Student: A loop tryptophan stands out at this site on Immunity protein 35, our target: MVTIQEARSLLEQYFVSHPPAISGELYIAPEWYEDASDFLPVWGAREFLVDGREAFARWDNRVIFIDKQTGEVHEGMRNLHVKKVNAMSQVAAPVN

The starting antibody Fv, numbered sequentially along each chain, is: VH: EVQLVESGGGLVQPGGSLRLSCAASGFDILDFAMHWVRQAPGKGLEWVAYIRTLILVTYYADSVKGRFTISADTSKNTAYLQMNSLRAEDTAVYYCARGYKDMSEESGELYETFYWGQGTLVTVSS VL: DIQMTQSPSSLSASVGDRVTITCRASQSIGKYLAWYQQKPGKAPKLLIYSASSLQSGVPSRFSGSRSGTDFTLTISSLQPEDFATYYCQQDERIPWTFGQGTKVEIK

Modelled complex:
């Protein structure tokens, strides 16, 4: 089973290989979502997620799931996973 | 065509709870930031909470952190404000407001933001 | 948080008067400043967004301007329906913050 800390590291590696097109400094928030199968990270520009500057908010339809068993990182579209995402619970990793 | 209708206000004792609803029509709340803003009787406007459902981000005013929770149900096109541990100073008319979809100047929808509902009154008194 | 200092807190004016209301931000907010009109018992109504852009359906006697962190709402010729309370609001960042309001009253 992949821990949220391991999932965060996998996501960081994923973004090195697949740099996201965002305005601002890439930031992965400590508070995420999860269900039995996947983590759903919250990510985007630091200028939005930390400083509240809405001009830096992502507007795209992307979601990233991280499989809890395999660690596989895969992308989907928010509007195609409405039921799944609505049923997810919040989870936080320790800040270190 | 854009409408926001708040409901769920009422009289509640200190320490009690209420859940406010903001039913949206004419747009998809998945795509827009949604805000709650309150106004105490005879006072100015105070921002309370923010949700951007598309990217799963929430923010709260310091005065309500830990007590209030904003959420959305995109299948009902409705935003919610769960208010717990209510205090007398929470007495206000609560408005929901539509915020930005996309702040790019290339988006025509920037110029049609900041719609407000009619408000719902919350009174917290013994 | 960005503080919005609005002045005056109230004013008395006659129909036909030119009215100016000012708002100062505690730090740079660019053009991310809105002006609202509010009448008793009603929700705020957006007049001006992006400092100077007139919202659809708002009369052209309303205008907004910006100089650095100082913002001005002007009503060029006050009408009977313009007696209300006016608020500025910055939307450069969360949390939204509002000026204290300016009540425009009949002289």
């Amino acid at each position: 089973m992949v821990t949220i800390q391991e999932a965060r590291s996998l996501l960081e590696q994923y973004f090195v290989s697949h740099p996201p097109a965002i305005s601002g400094e890439l930031y992965i928030a400590p508070e995420w979502y999860e269900d039995a199968s996947d983590f759903l990270p919250v990510w985007g520009a630091r200028e939005f997620l930390v400083d509240g500057r809405e001009a830096f908010a992502r507007w795209d339809n992307r979601v990233i799931f991280i499989d809890k068993q395999t660690g596989e990182v895969h992308e989907g579209m928010r509007n195609l996973h409405v039921k799944k995402v609505n049923a997810m619970s919040q989870v936080a990793a320790p800040v270190n | 065509e854009v409408q926001l209708v708040e409901s769920g206000g009422g009289l509640v004792q200190p320490g009690g709870s209420l859940r406010l609803s903001c039913a949206a029509s004419g747009f998809d709340i998945l795509d827009f930031a949604m805000h709650w803003v309150r106004q105490a009787p005879g006072k100015g406007l105070e921002w309370v909470a923010y949700i951007r459902t598309l990217i799963l981000v929430t923010y709260y005013a310091d005065s309500v952190k830990g007590r209030f929770t904003i959420s959305a149900d995109t299948s009902k096109n409705t935003a919610y404000l769960q208010m717990n541990s209510l205090r007398a100073e929470d007495t206000a008319v609560y408005y929901c407001a539509r915020g930005y979809k996309d702040m790019s100047e290339e988006s025509g929808e920037l110029y049609e933001t900041f719609y407000w509902g009619q408000g719902t009154l919350v009174t917290v008194s013994s | 948080d960005i503080q919005m200092t609005q002045s005056p807190s109230s004013l008395s004016a006659s129909v036909g008067d030119r009215v100016t209301i000012t708002c100062r931000a505690s730090q740079s907010i660019g053009k991310y400043l809105a002006w609202y009109q509010q009448k008793p018992g009603k929700a705020p109504k957006l007049l001006i967004y992006s400092a100077s852009s007139l919202q659809s359906g708002v009369p052209s006697r309303f205008s907004g301007s910006r100089s650095g962190t100082d913002f001005t709402l002007t009503i060029s010729s006050l009408q009977p329906e313009d007696f209300a309370t006016y608020y500025c609001q910055q939307d450069e960042r969360i949390p939204w913050t509002f000026g204290q309001g300016t009540k425009v009253e009949i002289k």

Tutor: Every structure and outcome here is a computational estimate, with nothing measured. Each mutant is compared with the parent sequence, the best design so far.

Student: Heavy-chain D102 touches that tryptophan, target W59. Light-chain E92 salt-bridges target R53, and I94 meets target G52. What does heavy-chain D102S with light-chain E92Y/I94F do?

Tutor: Predicted affinity is essentially unchanged. S102 and F94 keep those contacts, while Y92 trades the salt bridge for packing and a backbone hydrogen bond with target R53, suggesting the charge is dispensable.

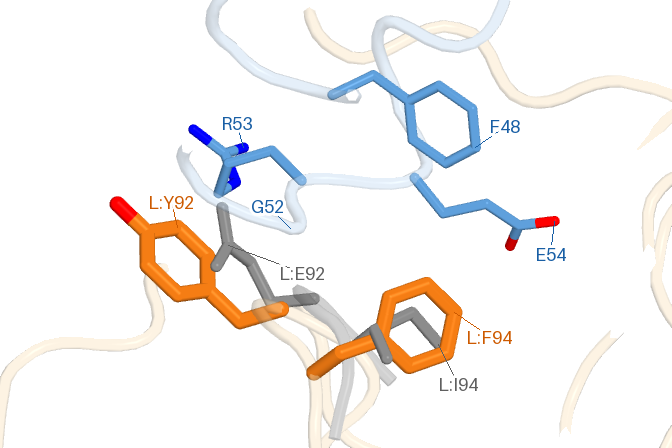
Light-chain E92Y/I94F near target G52 and R53, with old side chains gray, new ones orange and target residues blue. Throughout, dashed lines are the polar contacts of just the one model drawn; the description keeps to bonds found in a majority of the models.

Student: What about light-chain E92Y with heavy-chain F32Y/M103E? F32 has no steady contact, and M103 lies against target E54 and A55.

Tutor: This mutant ranks lower. Y92 again engages target R53, but E103 only grazes target W59. A glutamate probably sits poorly beside the target's acidic E54.

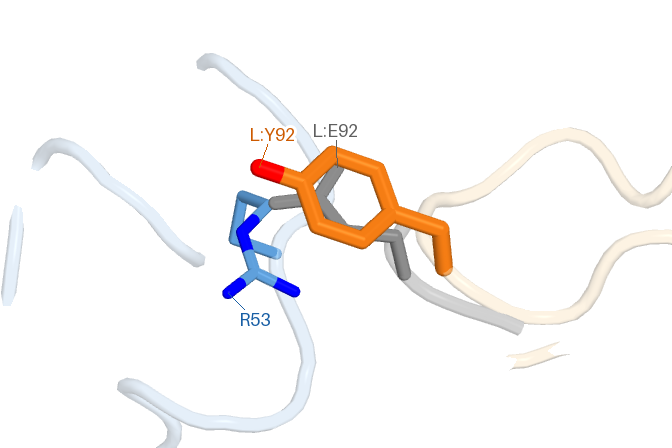
Light-chain E92Y beside target R53.

Student: Heavy-chain V57 touches target F48 and L49; light-chain R93 touches target R53. How does V57I with R93G fare?

Tutor: Predicted affinity falls sharply. No reliable arrangement emerges, so contacts cannot explain why.

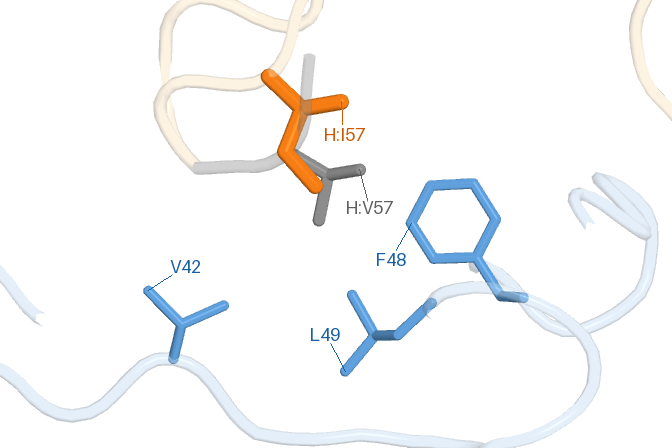
Heavy-chain V57I near target V42, F48 and L49.

Student: And heavy-chain V57F with light-chain Y32L, where Y32 brushes target A55?

Tutor: They are predicted to weaken binding. L32 has no steady contact. F57 keeps the valine's partners, but heavy-chain Y59 loses its hydrogen bonds to the target's F48 and L49 backbone, perhaps displaced by the added bulk.

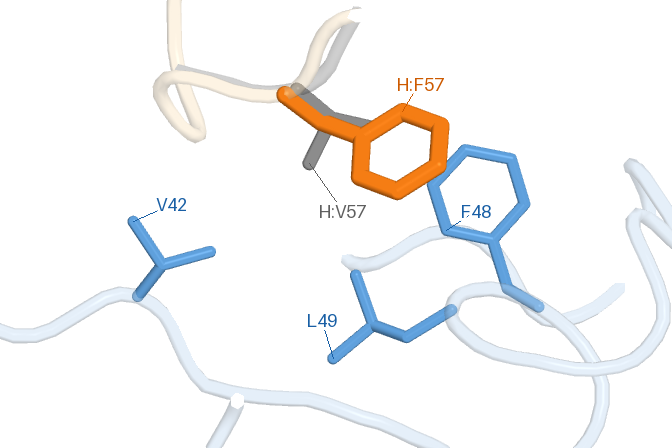
Heavy-chain V57F near target F48 and L49.

Student: Heavy-chain R52 salt-bridges target E54, and K101 skims target W59. What happens with R52N/K101G?

Tutor: The pair is predicted to stabilize the complex and becomes the parent sequence. N52 packs against target W59 and hydrogen-bonds to the target's R58 backbone, while G101 still skims the tryptophan. Smaller residues may fit better around that ring, though neither replacement is isolated.

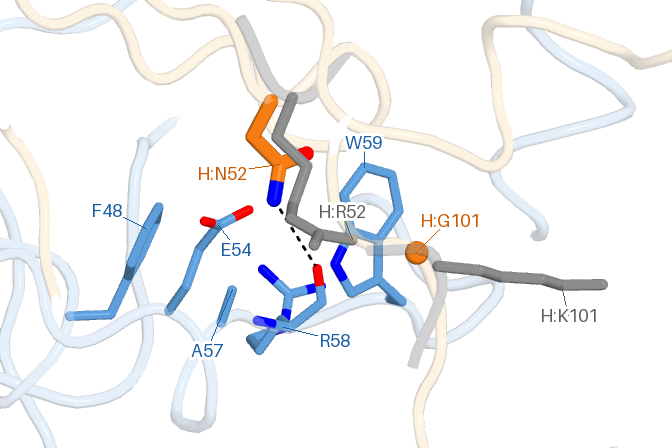
Heavy-chain R52N/K101G near target E54, R58 and W59.

Student: How about heavy-chain F32A/A33I/Y50F? F32 grazes target W59, A33 rests against it, and Y50 contacts target F48 and E54.

Tutor: Binding is predicted to weaken greatly, and the complex cannot be modelled confidently. Isoleucine might crowd the tryptophan, but any of the three could be responsible.

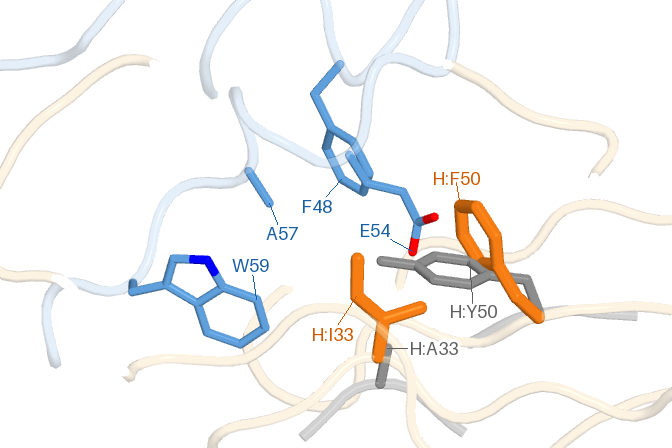
Heavy-chain A33I/Y50F near target F48, E54 and W59.

Student: Suppose heavy-chain N52R gives up asparagine's hydrogen bond to target R58, while light-chain E92D shortens the acid paired with target R53?

Tutor: That ranks far lower. R52 touches target W59 without recovering its old salt bridge, and D92 scarcely reaches the target. Losing both polar links plausibly explains the drop.

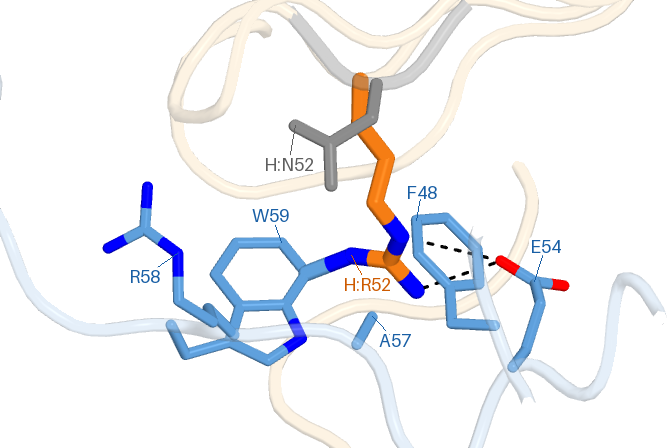
Heavy-chain N52R near target E54, R58 and W59.

Student: Heavy-chain L54 contacts target W59, D60 and R78. What of Y50H/L54I, which also changes the ring against target F48 and E54?

Tutor: Predicted affinity falls. H50 keeps both partners, but I54 loses target D60, and heavy-chain M103 leaves target A55. The new shapes may fit less snugly.

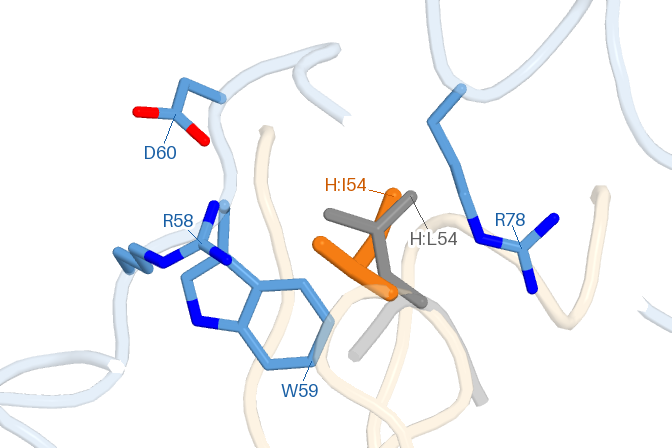
Heavy-chain L54I near target W59, D60 and R78.

Student: Heavy-chain D31S/Y50W enlarges that ring and replaces an aspartate grazing target W59. What follows?

Tutor: It is predicted to destabilize the complex severely, leaving no dependable model. Tryptophan could be too bulky here, though that is conjecture.

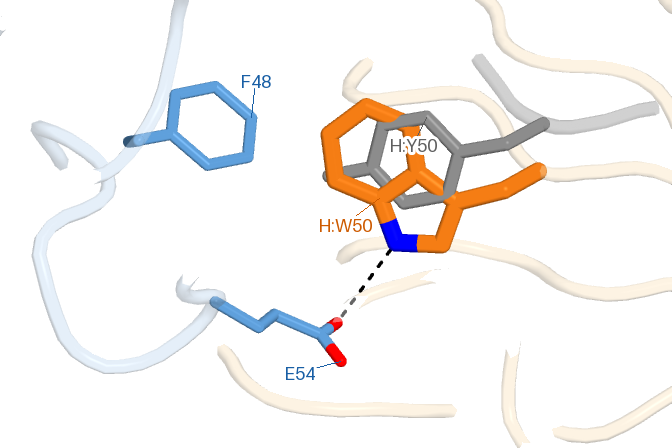
Heavy-chain Y50W beside target F48 and E54.

Student: And heavy-chain Y50F with light-chain E92D, changing the partners of target F48, E54 and R53?

Tutor: The mutant ranks much lower. D92 keeps the salt bridge this time, but F50 retains only target F48. The missing hydroxyl may matter beside the target's glutamate.

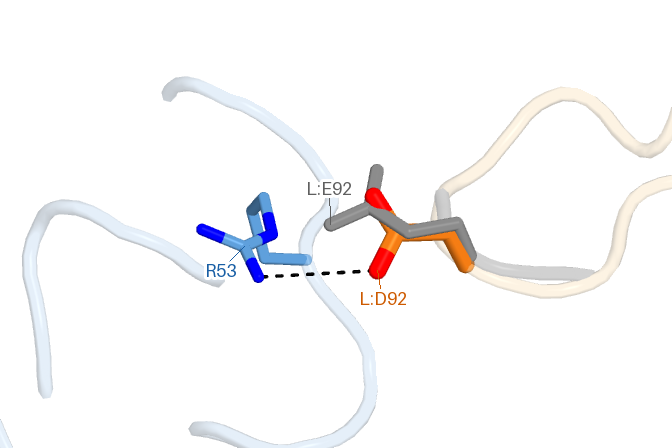
Light-chain E92D beside target R53.

Student: Heavy-chain Y100 lies against target E54, and G101 near target W59. What does Y100I/G101T do?

Tutor: It is predicted to weaken binding. Both contacts persist, but heavy-chain D102 leaves target W59 and light-chain I94 leaves target E54. Two beta-branched residues may distort the heavy-chain loop.

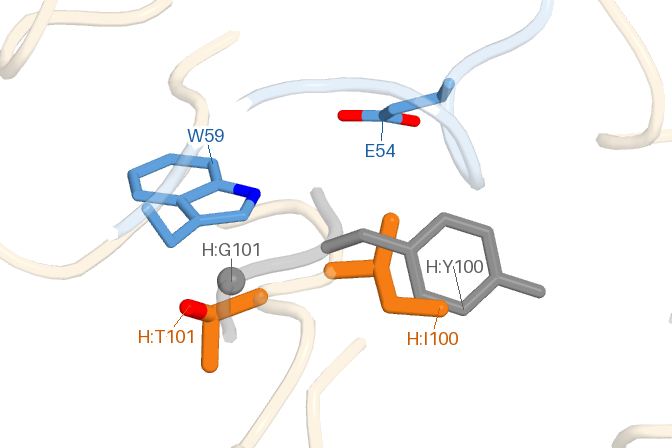
Heavy-chain Y100I/G101T near target E54 and W59.

Student: What about heavy-chain Y100R with light-chain I94F? Both old residues touch target E54, and I94 hydrogen-bonds to target G52 through their backbones.

Tutor: Predicted affinity rises, and both enter the parent sequence. R100 salt-bridges target E54, while F94 keeps its predecessor's contacts and adds packing with target G52. Since I94F appeared in a neutral mutant, the charge pair is the likelier cause, though unproven.

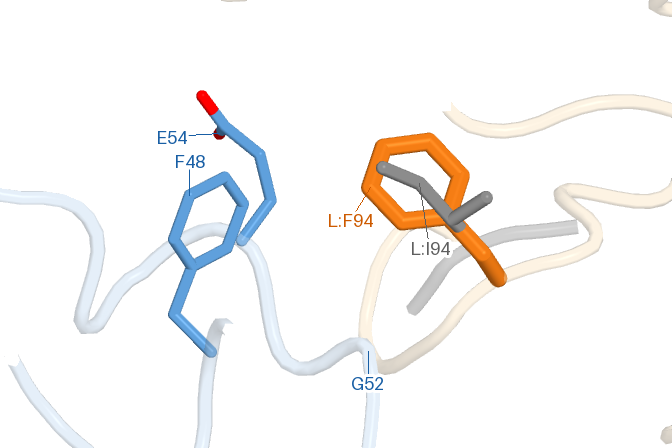
Light-chain I94F near target F48, G52 and E54.

Student: Heavy-chain Y50 now hydrogen-bonds to target E54, and G101 still skims target W59. How does Y50F/G101M compare?

Tutor: A steep fall in affinity is predicted. F50 preserves the packing but cannot form that bond, and M101 finds no steady partner. Every mutant containing Y50F ranks far lower, implicating the hydroxyl, although each carries other replacements.

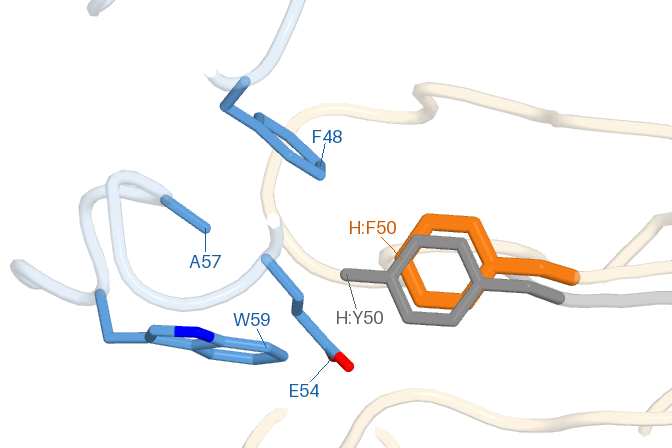
Heavy-chain Y50F near target F48 and E54.

Student: Consider heavy-chain L54K/I55E/D102I. L54 contacts target W59, D60 and R78, I55 touches target F48, and D102 grazes target W59.

Tutor: It ranks about level with the parent sequence, which stays. E55 salt-bridges target R58 and hydrogen-bonds to the nearby backbone, but leaves target F48. K54 loses target D60, and I102 remains peripheral. Polar gains may merely offset lost packing.

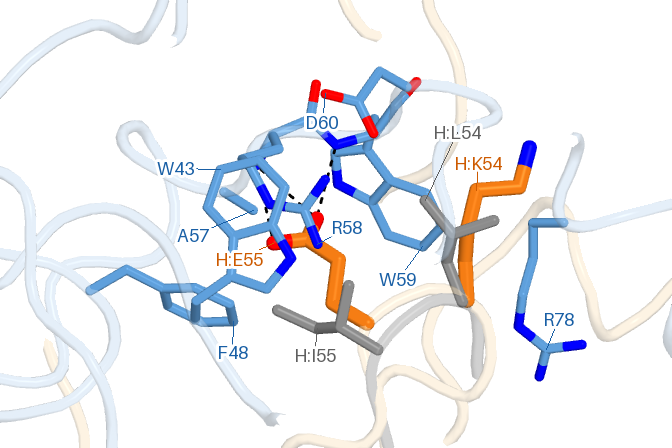
Heavy-chain L54K/I55E near target F48, R58, W59 and R78.

Student: What of heavy-chain T53A/D102G with light-chain E92Y? T53 has a backbone hydrogen bond with target R78, D102 skims target W59, and E92 pairs with target R53.

Tutor: Together they are predicted to strengthen binding, giving a new parent sequence. A53 and G102 keep those contacts, Y92 packs and hydrogen-bonds with target R53, and heavy-chain L56 regains target L40 and V85. Smaller side chains may let the loops settle; E92Y brings no gain in its earlier combinations.

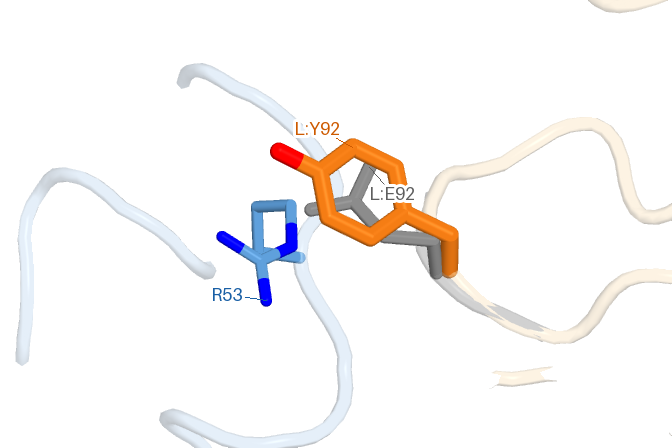
Light-chain E92Y beside target R53.

Student: Heavy-chain N52 rests against target W59, while T58 has no steady contact. What about N52D/T58S?

Tutor: This is predicted to destabilize the complex. The contacts at both positions are unchanged, but heavy-chain R100 loses its salt bridge to target E54. The added negative charge may disturb that pairing.

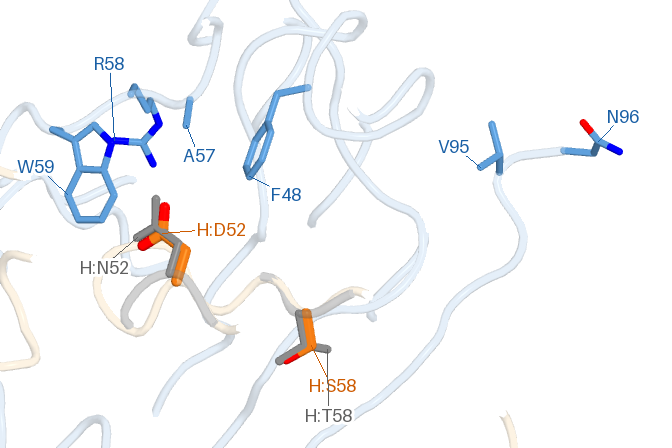
Heavy-chain N52D/T58S near target F48, R58 and W59.

Student: And heavy-chain A33S/I55L, where A33 touches target W59 and I55 touches target F48 and R58?

Tutor: Predicted affinity holds steady, so the parent sequence remains. S33 only brushes the tryptophan, while L55 adds target A57 to its partners. These conservative replacements seem tolerated, or cancel out.

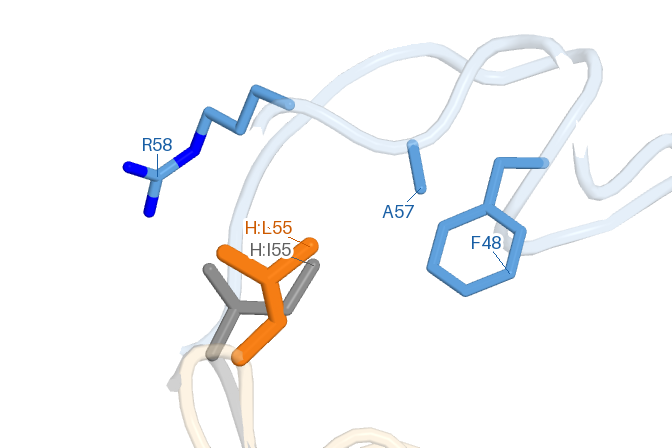
Heavy-chain I55L near target F48, A57 and R58.

Student: Heavy-chain L56 nestles against target Y33, L40 and V85, and G101 borders target W59. What does L56F/G101N do?

Tutor: It ranks lower. N101 remains peripheral, and F56 additionally reaches target V42 and R78, but heavy-chain L30 and D73 lose their contacts. The larger ring may push neighboring loops away.

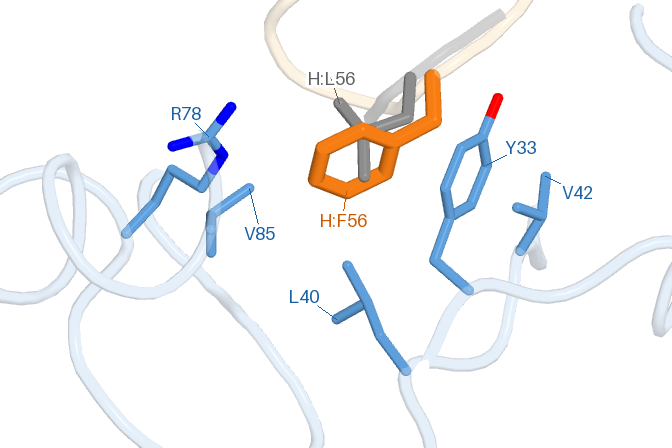
Heavy-chain L56F among target Y33, L40, V42, R78 and V85.

Student: Which design comes out best overall?

Tutor: The one carrying heavy-chain R52N/T53A/Y100R/K101G/D102G and light-chain E92Y/I94F. It ranks far above the start, with a confidently predicted interface: VH: EVQLVESGGGLVQPGGSLRLSCAASGFDILDFAMHWVRQAPGKGLEWVAYINALILVTYYADSVKGRFTISADTSKNTAYLQMNSLRAEDTAVYYCARGRGGMSEESGELYETFYWGQGTLVTVSS VL: DIQMTQSPSSLSASVGDRVTITCRASQSIGKYLAWYQQKPGKAPKLLIYSASSLQSGVPSRFSGSRSGTDFTLTISSLQPEDFATYYCQQDYRFPWTFGQGTKVEIK

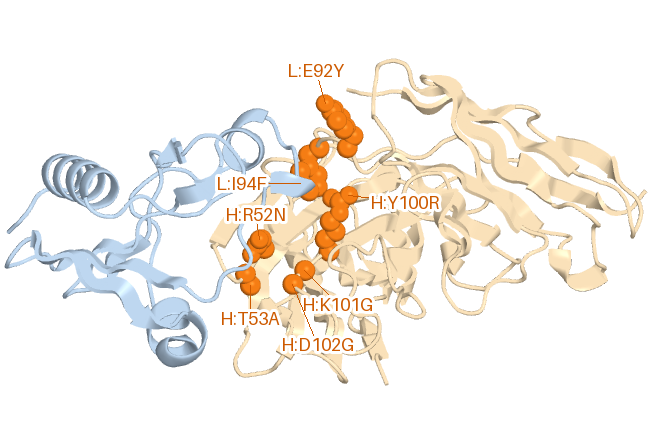
The whole final complex, with the target pale blue, the binder pale orange and side chains differing from the start as orange spheres.

Student: So what does this target want from a binder?

Tutor: The predictions favor heavy-chain Y50 and R100 offering a hydroxyl and a positive charge to target E54. Around target W59, they favor small, neutral heavy-chain residues: A33, N52, and glycines at 101 and 102. Heavy-chain L54, L56 and V57 supply moderately sized hydrophobic packing against target W59, L40 and F48, while heavy-chain Y59 hydrogen-bonds to the target's backbone. Light-chain Y92 and F94 cover target R53 and G52 with aromatic rings.

They disfavor replacing heavy-chain Y50, placing acids at heavy-chain 52 or 103, enlarging heavy-chain 56, 57 or 101, and aspartate at light-chain 92. Because the replacements always come in combination, each single-position preference remains an inference.